# Designing a nanobody against a Mycoplasma HD domain

The target is the HD domain of a probable nicotinate-nucleotide adenylyltransferase/Ap4A hydrolase from Mycoplasma pneumoniae. Its binding site combines helical surfaces with neighboring loops.

Target sequence: RMQHCLRVGQLAKTLAVANKLDGKTAYTAGAYHDLAKQLPQAQLEKLAKVAGVNDYPSWKVLHSYAGAYILKHWYGLNNSAVFSAIWNHTVPPQKMSQLDMIIYLADKLEPM

Starting nanobody: EVQLVESGGGLVQAGGSLRLSCVASGIISDGFILAWYRQPPGNERDWVATIFRTRTADADSVKGRFTVSRDNAKNTLYLQMNSLEPEDTATYYCWDFANRIWGQGTLVTVSS

Modelled complex:
């Protein structure tokens, strides 16, 4: 939901500033991390395929890839750190960037 | 400058428990993200668990078995490890995200 995303954005900003990272970038990534969460499975699968994702554990993680793709290519958000943080927030890589970790934690730590 | 010193590692039989400690030499802010990682023999360091204030997140591989905590009065981070398995054998490191500082590590060996 929209309110969850805004709370994650605010928590991500708080975490980032306290840990010597840019708060505005963290807010942006957190606020938009679930942008594509409400899309139907078929649409998520199409967007993931266009984004070059061919292997994934479940369709339920595809909104991370679709959301990053939509922000970059439909809304023109050209920030690679934001892209990475949203792309990786459901299936984190072994080596998370600093912003990846902030968004992953903000999403996991945000109370409902 | 903050330094981190881990302790509490050792040899334990499968099914057993250990509690690791990480003592900081300087004062660490309550807002700093502190984490445990582990490096199995011949592998890269893998994230284990993270704490921010009283909130925690952990890797799926240790969920339900490991608990991270902190004692601000003692400037110490803990990792309680229960139901240990041979696959938990690794050098365990604490990590201060804000200062990008690792401890020296403490070896945990779990025998079958």
């Amino acid at each position: 939901r929209m309110q969850h995303c805004l709370r994650v954005g605010q928590l991500a900003k708080t975490l980032a500033v306290a840990n010597k990272l840019d708060g505005k970038t963290a807010y942006t990534a957190g606020a938009y991390h679930d942008l594509a969460k409400q899309l139907p499975q078929a649409q998520l699968e199409k967007l993931a395929k266009v984004a070059g994702v061919n292997d994934y554990p479940s369709w339920k993680v595809l909104h991370s890839y679709a959301g990053a793709y939509i922000l970059k290519h439909w809304y023109g958000l050209n920030n690679s750190a934001v892209f990475s943080a949203i792309w990786n927030h459901t299936v984190p890589p072994q080596k998370m960037s600093q912003l990846d970790m902030i968004i992953y934690l903000a999403d996991k730590l945000e109370p409902m | 400058e903050v330094q981190l010193v881990e302790s509490g590692g050792g040899l334990v039989q499968a099914g057993g428990s250990l509690r690791l400690s990480c003592v900081a030499s300087g004062i660490i802010s309550d807002g700093f993200i502190l984490a445990w990682y582990r490096q199995p023999p011949g592998n890269e360091r893998d994230w284990v668990a993270t704490i921010f204030r009283t909130r925690t997140a952990d890797a799926d591989s240790v969920k339900g078995r490991f608990t991270v905590s902190r004692d601000n009065a003692k400037n110490t981070l803990y990792l309680q490890m229960n139901s240990l398995e041979p696959e938990d054998t690794a050098t365990y490191y604490c990590w201060d995200f804000a200062n990008r500082i690792w401890g020296q590590g403490t070896l945990v060996t779990v025998s079958s």

Numbering runs sequentially along each chain and follows no antibody scheme. The target's helices contribute Leu15, Ala18, Asn19 and a face running from Gln98 to Leu109, while its loops supply Lys20, Leu21 and Pro92 through Met96.

Every structure and outcome here is a computed prediction, with no assay behind it. Each step makes one or more substitutions in the parent, the best nanobody so far, and is compared with it.

## 1. What follows from changing arginine 100 to threonine?

The variant ranks worse. In the parent, Arg100 of CDR3 hydrogen-bonds to the target's Gln98. Threonine is much shorter and may be unable to reach that partner, but the variant has no reliable pose in which to check. The starting design remains the parent.

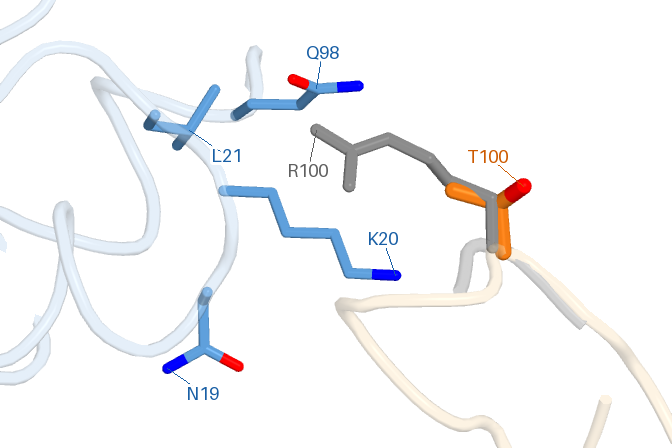
Arginine 100 to threonine, overlaid on the parent's pose, with the old side chain gray, the new one orange and target Asn19, Lys20, Leu21 and Gln98 blue. In every panel, a dashed line is a polar contact in that particular model; the text counts only contacts that most of the models share.

## 2. How do phenylalanine 32 to tyrosine and arginine 100 to phenylalanine fare together?

The calculation disfavors the pair, and neither is kept. Phe32 in CDR1 only grazes the target's Ala18 and Asn19, whereas Arg100 hydrogen-bonds to target Gln98, which a phenylalanine side chain cannot do. Losing that bond is a plausible cause, but the pose is uncertain and the substitutions are not separated.

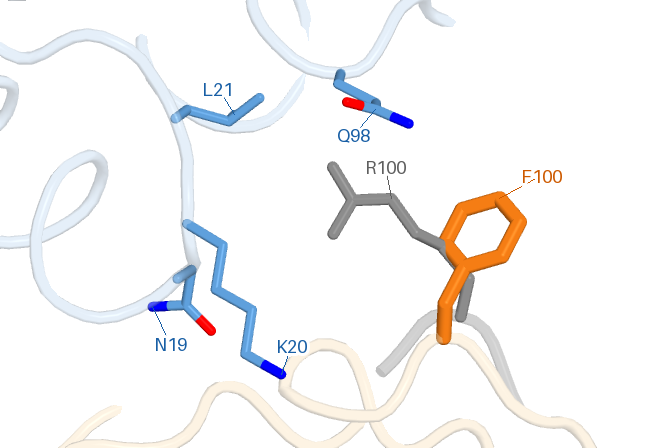
Arginine 100 to phenylalanine, overlaid on the parent's pose, near target Asn19, Lys20, Leu21 and Gln98.

## 3. What about arginine 55 to asparagine with phenylalanine 97 to tyrosine?

Computed binding goes down sharply, so the parent stays. Arg55 in CDR2 rests against the target's Leu109, and Phe97 in CDR3 sits among target Asn19, Leu21, Gln98, Met101 and Ile102. A hydroxyl could crowd that partly hydrophobic pocket or lack a bonding partner there. Without a dependable pose, either substitution could be responsible.

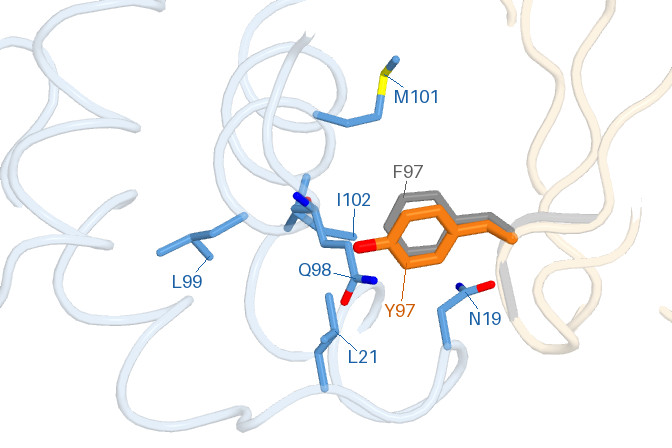
Phenylalanine 97 to tyrosine, overlaid on the parent's pose, amid target Asn19, Leu21, Gln98, Leu99, Met101 and Ile102.

## 4. What comes of glycine 31 to leucine plus phenylalanine 32 to leucine?

This variant is predicted to bind worse and is dropped. In the parent's CDR1, Gly31 makes a backbone hydrogen bond to the target's Asn19, and Phe32 brushes target Ala18 and Asn19. Restricting a flexible glycine or removing an aromatic ring could reshape the loop, though no trustworthy pose emerges to show it.

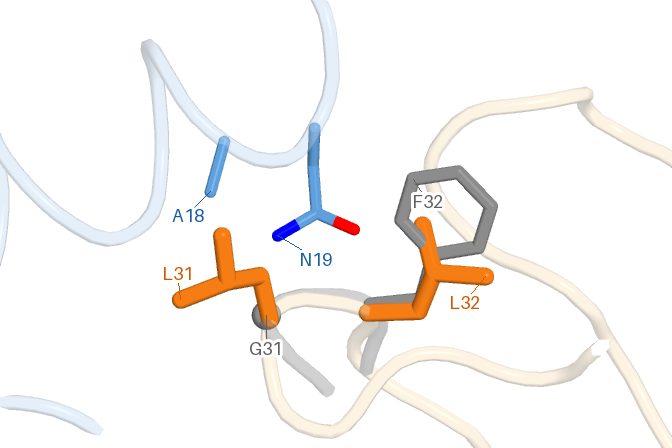
Glycine 31 to leucine and phenylalanine 32 to leucine, beside target Ala18 and Asn19.

## 5. How does phenylalanine 97 to methionine compare?

It ranks better and becomes the parent. Met97 keeps the ring's contacts with target Asn19, Gln98, Met101 and Ile102, losing the one with Leu21. Methionine is hydrophobic but flexible, so it may fit this pocket more comfortably.

The nanobody also settles differently. Its Trp47 leaves target Tyr104 and gains a backbone-to-backbone hydrogen bond with Gln94. Its Thr50 shifts from target Leu105 to Met101, and its Ala57 from target Lys108 to Tyr104.

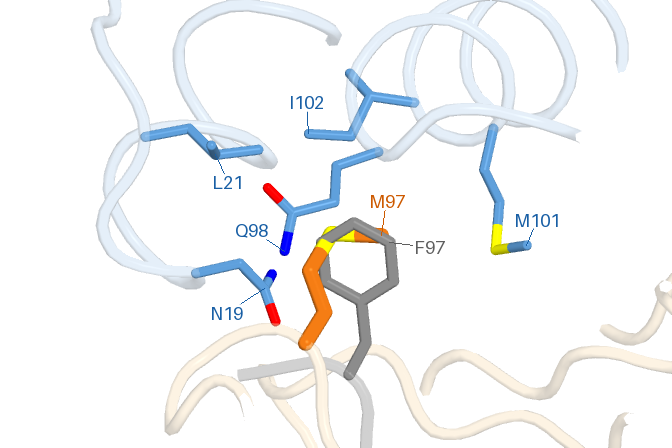
Phenylalanine 97 to methionine, amid target Asn19, Leu21, Gln98, Met101 and Ile102.

## 6. What does glycine 31 to leucine do alone?

Computed binding is about the same, and the substitution is not kept. Leu31 preserves the backbone bond to target Asn19 and adds packing on Ala18, while contacts elsewhere come and go. A backbone bond needs no particular side chain, which may explain the tolerance. This points toward Leu32 as the difficulty in step 4, although that step had a different parent.

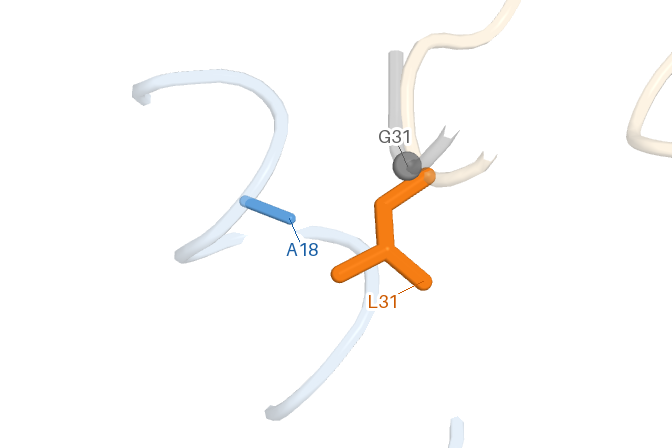
Glycine 31 to leucine, next to target Ala18.

## 7. What does phenylalanine 32 to tyrosine do alone?

The calculation favors it, and Tyr32 is carried forward. The ring still only skims target Ala18 and Asn19, now brushing Lys20 too. Meanwhile the nanobody's Arg100 loses its bond to the backbone of target Asn19 and its packing on Leu21 and Gln98. These contacts do not explain the gain. The result does make Phe100 the likelier cause of the decline in step 2.

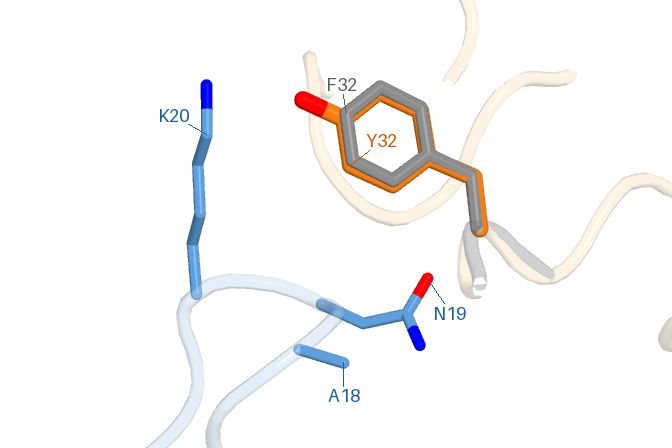
Phenylalanine 32 to tyrosine, beside target Ala18, Asn19 and Lys20.

## 8. How do arginine 55 to asparagine and methionine 97 to histidine perform?

By the model, this variant is far less likely to bind, and it is discarded. The parent's Arg55 touches target Leu109, while its Met97 lies against target Asn19, Gln98, Met101, Ile102 and, in this pose, Leu21. The variant cannot be placed with confidence. As in step 3, a ring with polar character enters a pocket that may not suit it, but both steps also carry Asn55.

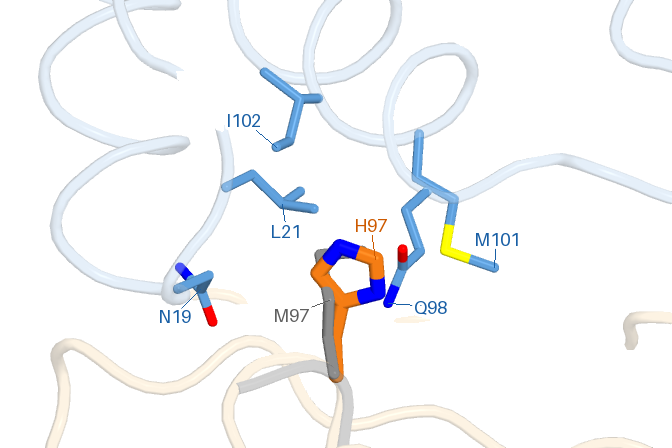
Methionine 97 to histidine, overlaid on the parent's pose, amid target Asn19, Leu21, Gln98, Met101 and Ile102.

## 9. What is the effect of isoleucine 33 to valine?

Computed binding goes down, so Ile33 stays. Both versions of this CDR1 residue make a backbone bond to target Asn19 and pack against Asn19 and Leu105. The unchanged partners leave the loss unexplained, though valine, one carbon smaller, may fill the space less snugly.

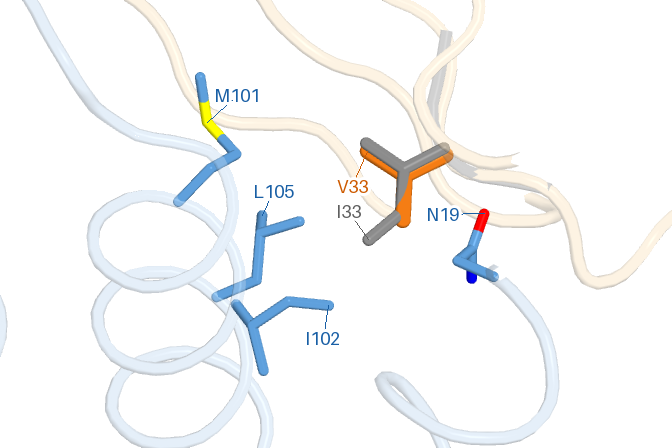
Isoleucine 33 to valine, near target Asn19, Met101, Ile102 and Leu105.

## 10. What happens with tryptophan 95 to glutamine and arginine 100 to tyrosine?

The pair ranks far worse and is set aside. In the parent's CDR3, Trp95 covers target Gln98 and Met101, and Arg100 hydrogen-bonds to the backbone of target Lys20. The substitutions remove both a broad aromatic surface and a flexible hydrogen-bond donor. Either loss could matter, and no credible pose is available to distinguish them.

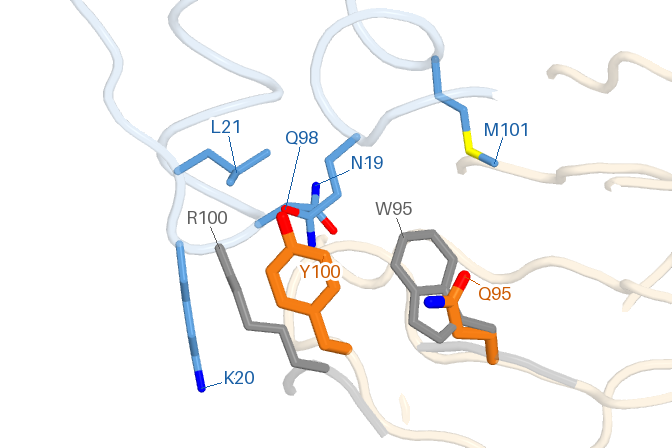
Tryptophan 95 to glutamine and arginine 100 to tyrosine, overlaid on the parent's pose, near target Asn19, Lys20, Leu21, Gln98 and Met101.

## 11. How does arginine 100 to isoleucine turn out?

It is predicted to bind worse, leaving the parent unchanged. Arginine's bond to the backbone of target Lys20 disappears, and Ile100 makes only glancing contact with target Gln98. The nanobody's Met97 gains a backbone bond to Gln98 but loses target Leu21, and its Phe52 loses target Leu109. Together with the threonine result, this suggests that position 100 needs a long side chain able to donate hydrogen bonds.

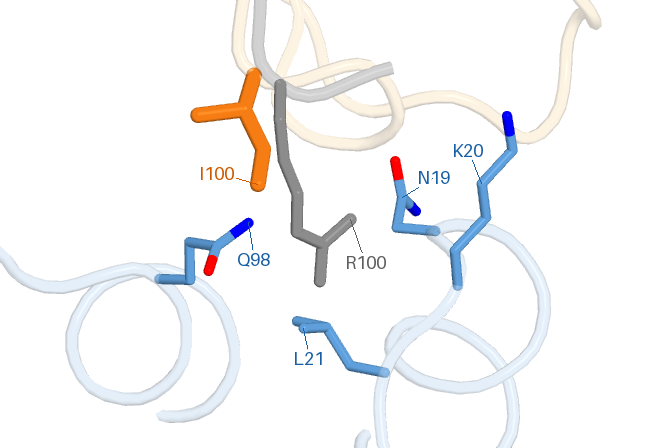
Arginine 100 to isoleucine, near target Asn19, Lys20, Leu21 and Gln98.

## 12. Where does glycine 31 to serine leave the design?

It ranks about level with the parent, which keeps Gly31. Serine makes the same backbone bond to target Asn19 and adds no contact. As with leucine, the main chain appears to do the work here.

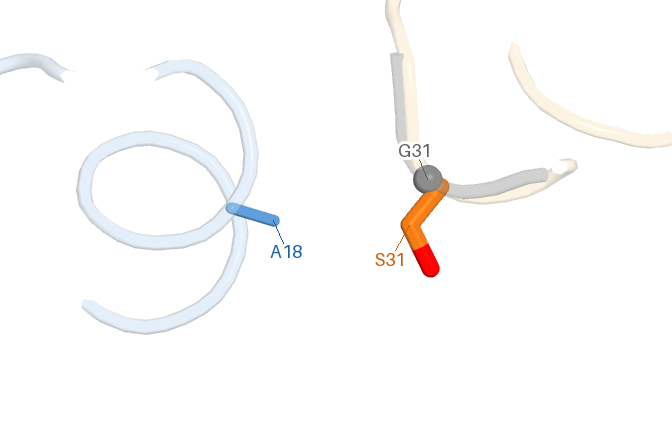
Glycine 31 to serine, next to target Ala18.

## 13. What results from isoleucine 33 to methionine with alanine 57 to proline?

The calculation strongly disfavors this combination, and neither substitution is retained. The parent's Ile33 bonds through its backbone to target Asn19 and packs on Asn19 and Leu105, while Ala57 in CDR2 touches target Tyr104. Methionine lacks isoleucine's branched shape, and proline constrains the backbone and removes its amide hydrogen. Either could disturb the fit, but the variant's pose is too uncertain to say.

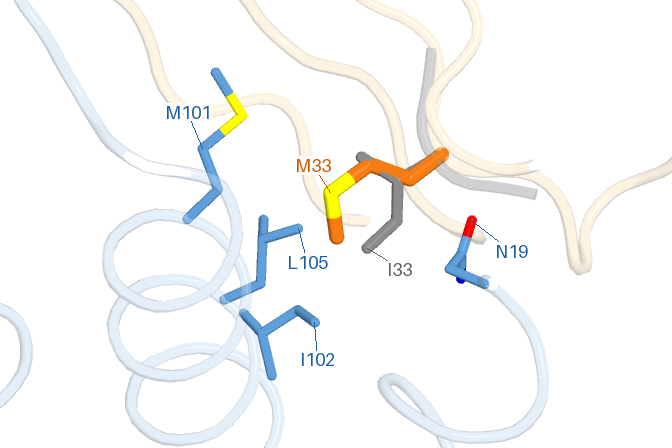
Isoleucine 33 to methionine, overlaid on the parent's pose, near target Asn19, Met101, Ile102 and Leu105.

## 14. What do glycine 31 to glutamine and arginine 55 to lysine change?

Predicted binding hardly moves, so the parent stands. Gln31 retains the backbone bond to target Asn19. Lys55 keeps arginine's packing on target Leu109 and also touches Lys108, amid gains and losses elsewhere. Lysine preserves both the positive charge and a long hydrocarbon stem, which may be why it serves about as well.

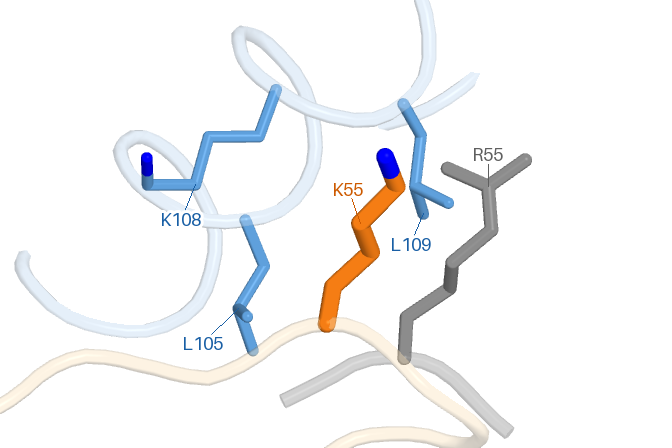
Arginine 55 to lysine, near target Leu105, Lys108 and Leu109.

## 15. How do threonine 50 to isoleucine and arginine 55 to asparagine fare?

Computed binding goes up, and both pass into the new parent. In CDR2, Thr50 touches target Met101, whereas Ile50 reaches Leu105 as well, replacing a hydroxyl with hydrocarbon beside a nonpolar surface. Asn55 keeps the contact with target Leu109 and removes a positive charge near Lys108. Either substitution may supply the gain.

The nanobody's Trp47 trades its backbone-to-backbone bond with target Gln94 for hydrogen bonds to the backbones of Pro93 and Gln94, and packs on Gln94. Its Tyr37 loses a bond to the backbone of target Met96, and its Trp95 leaves target Met101.

Since Asn55 is acceptable here, Tyr97 and His97 become the stronger suspects in steps 3 and 8.

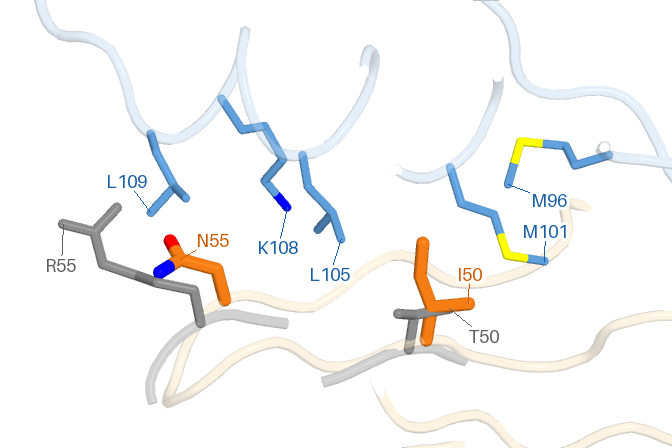
Threonine 50 to isoleucine and arginine 55 to asparagine, near target Met96, Met101, Leu105, Lys108 and Leu109.

## 16. What is the outcome of alanine 57 to tyrosine?

The variant is about as likely to bind, by the model, and Ala57 stays. Tyrosine extends alanine's contact with target Tyr104 to Leu105 and Lys108. However, the nanobody's Ile50 moves from target Leu105 to Tyr104, and its Asp46 loses a hydrogen bond to target Gln94, among other shifts. The added packing may simply offset these losses.

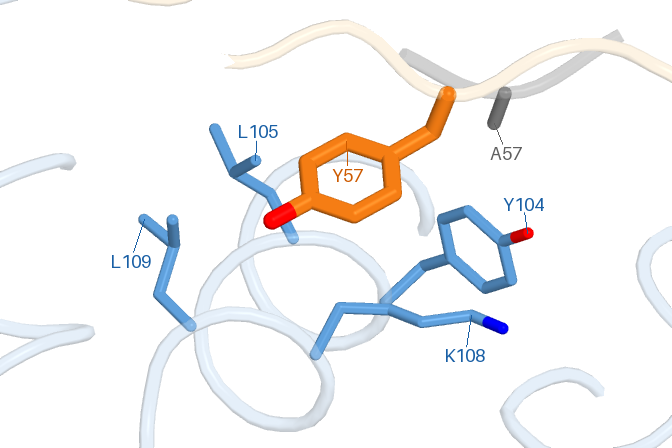
Alanine 57 to tyrosine, against target Tyr104, Leu105, Lys108 and Leu109.

## 17. How does phenylalanine 52 to leucine compare?

It ranks about the same and is not adopted. Leu52 in CDR2 keeps the ring's contacts with target Leu15 and Leu109 and adds Leu105, while the nanobody's Ile33 picks up target Ile102. This leucine-rich patch seems to accept aliphatic and aromatic partners alike.

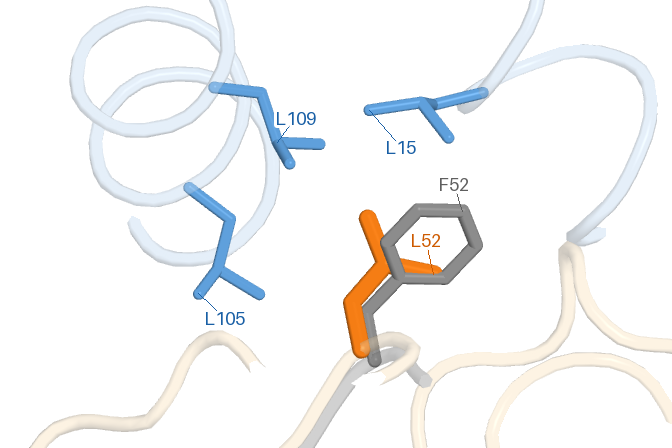
Phenylalanine 52 to leucine, among target Leu15, Leu105 and Leu109.

## The resulting design

The best design comes from step 15 and carries Tyr32, Ile50, Asn55 and Met97. It ranks far better than the start, with moderate confidence in its predicted interface.

Final nanobody: EVQLVESGGGLVQAGGSLRLSCVASGIISDGYILAWYRQPPGNERDWVAIIFRTNTADADSVKGRFTVSRDNAKNTLYLQMNSLEPEDTATYYCWDMANRIWGQGTLVTVSS

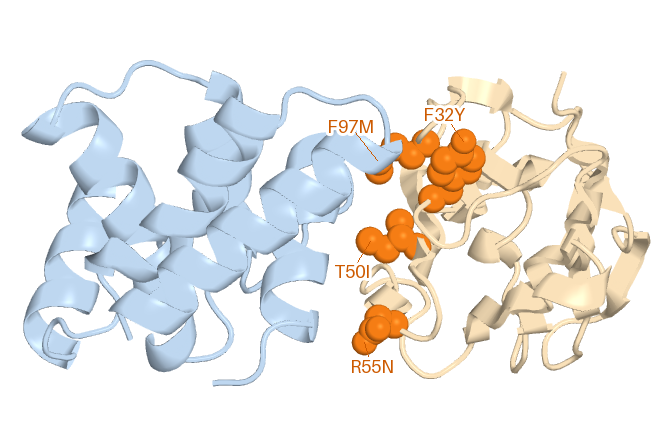
The whole final complex, with the target pale blue, the nanobody pale orange and the side chains that differ from the start as orange spheres.

## What this target wants

The predictions favor hydrophobic side chains along the target's helical face. The nanobody's Met97 fits beside target Met101 and Ile102, its Ile33 against Leu105, and phenylalanine or leucine at 52 against Leu15 and Leu109. Ile50, spanning target Met101 and Leu105, is favored together with Asn55.

Polar contacts surround this core. The backbones of nanobody residues 31 and 33 bond to target Asn19, and its Arg100 reaches target Gln98 and the backbones of Asn19 and Lys20. The framework's Glu44 and Asp46 form salt bridges with target Lys95, and its Trp47 lies along the same loop, though none of these framework residues is varied here. Tyrosine is preferred at nanobody position 32 for reasons the contacts leave unclear.

The calculations argue against replacing Arg100 or shrinking Ile33. Less certainly, because the evidence comes from paired substitutions, they discourage tyrosine or histidine at 97, Leu32, Gln95, and Met33 with Pro57. Extra contacts from larger side chains at 31 or 57 bring no predicted gain.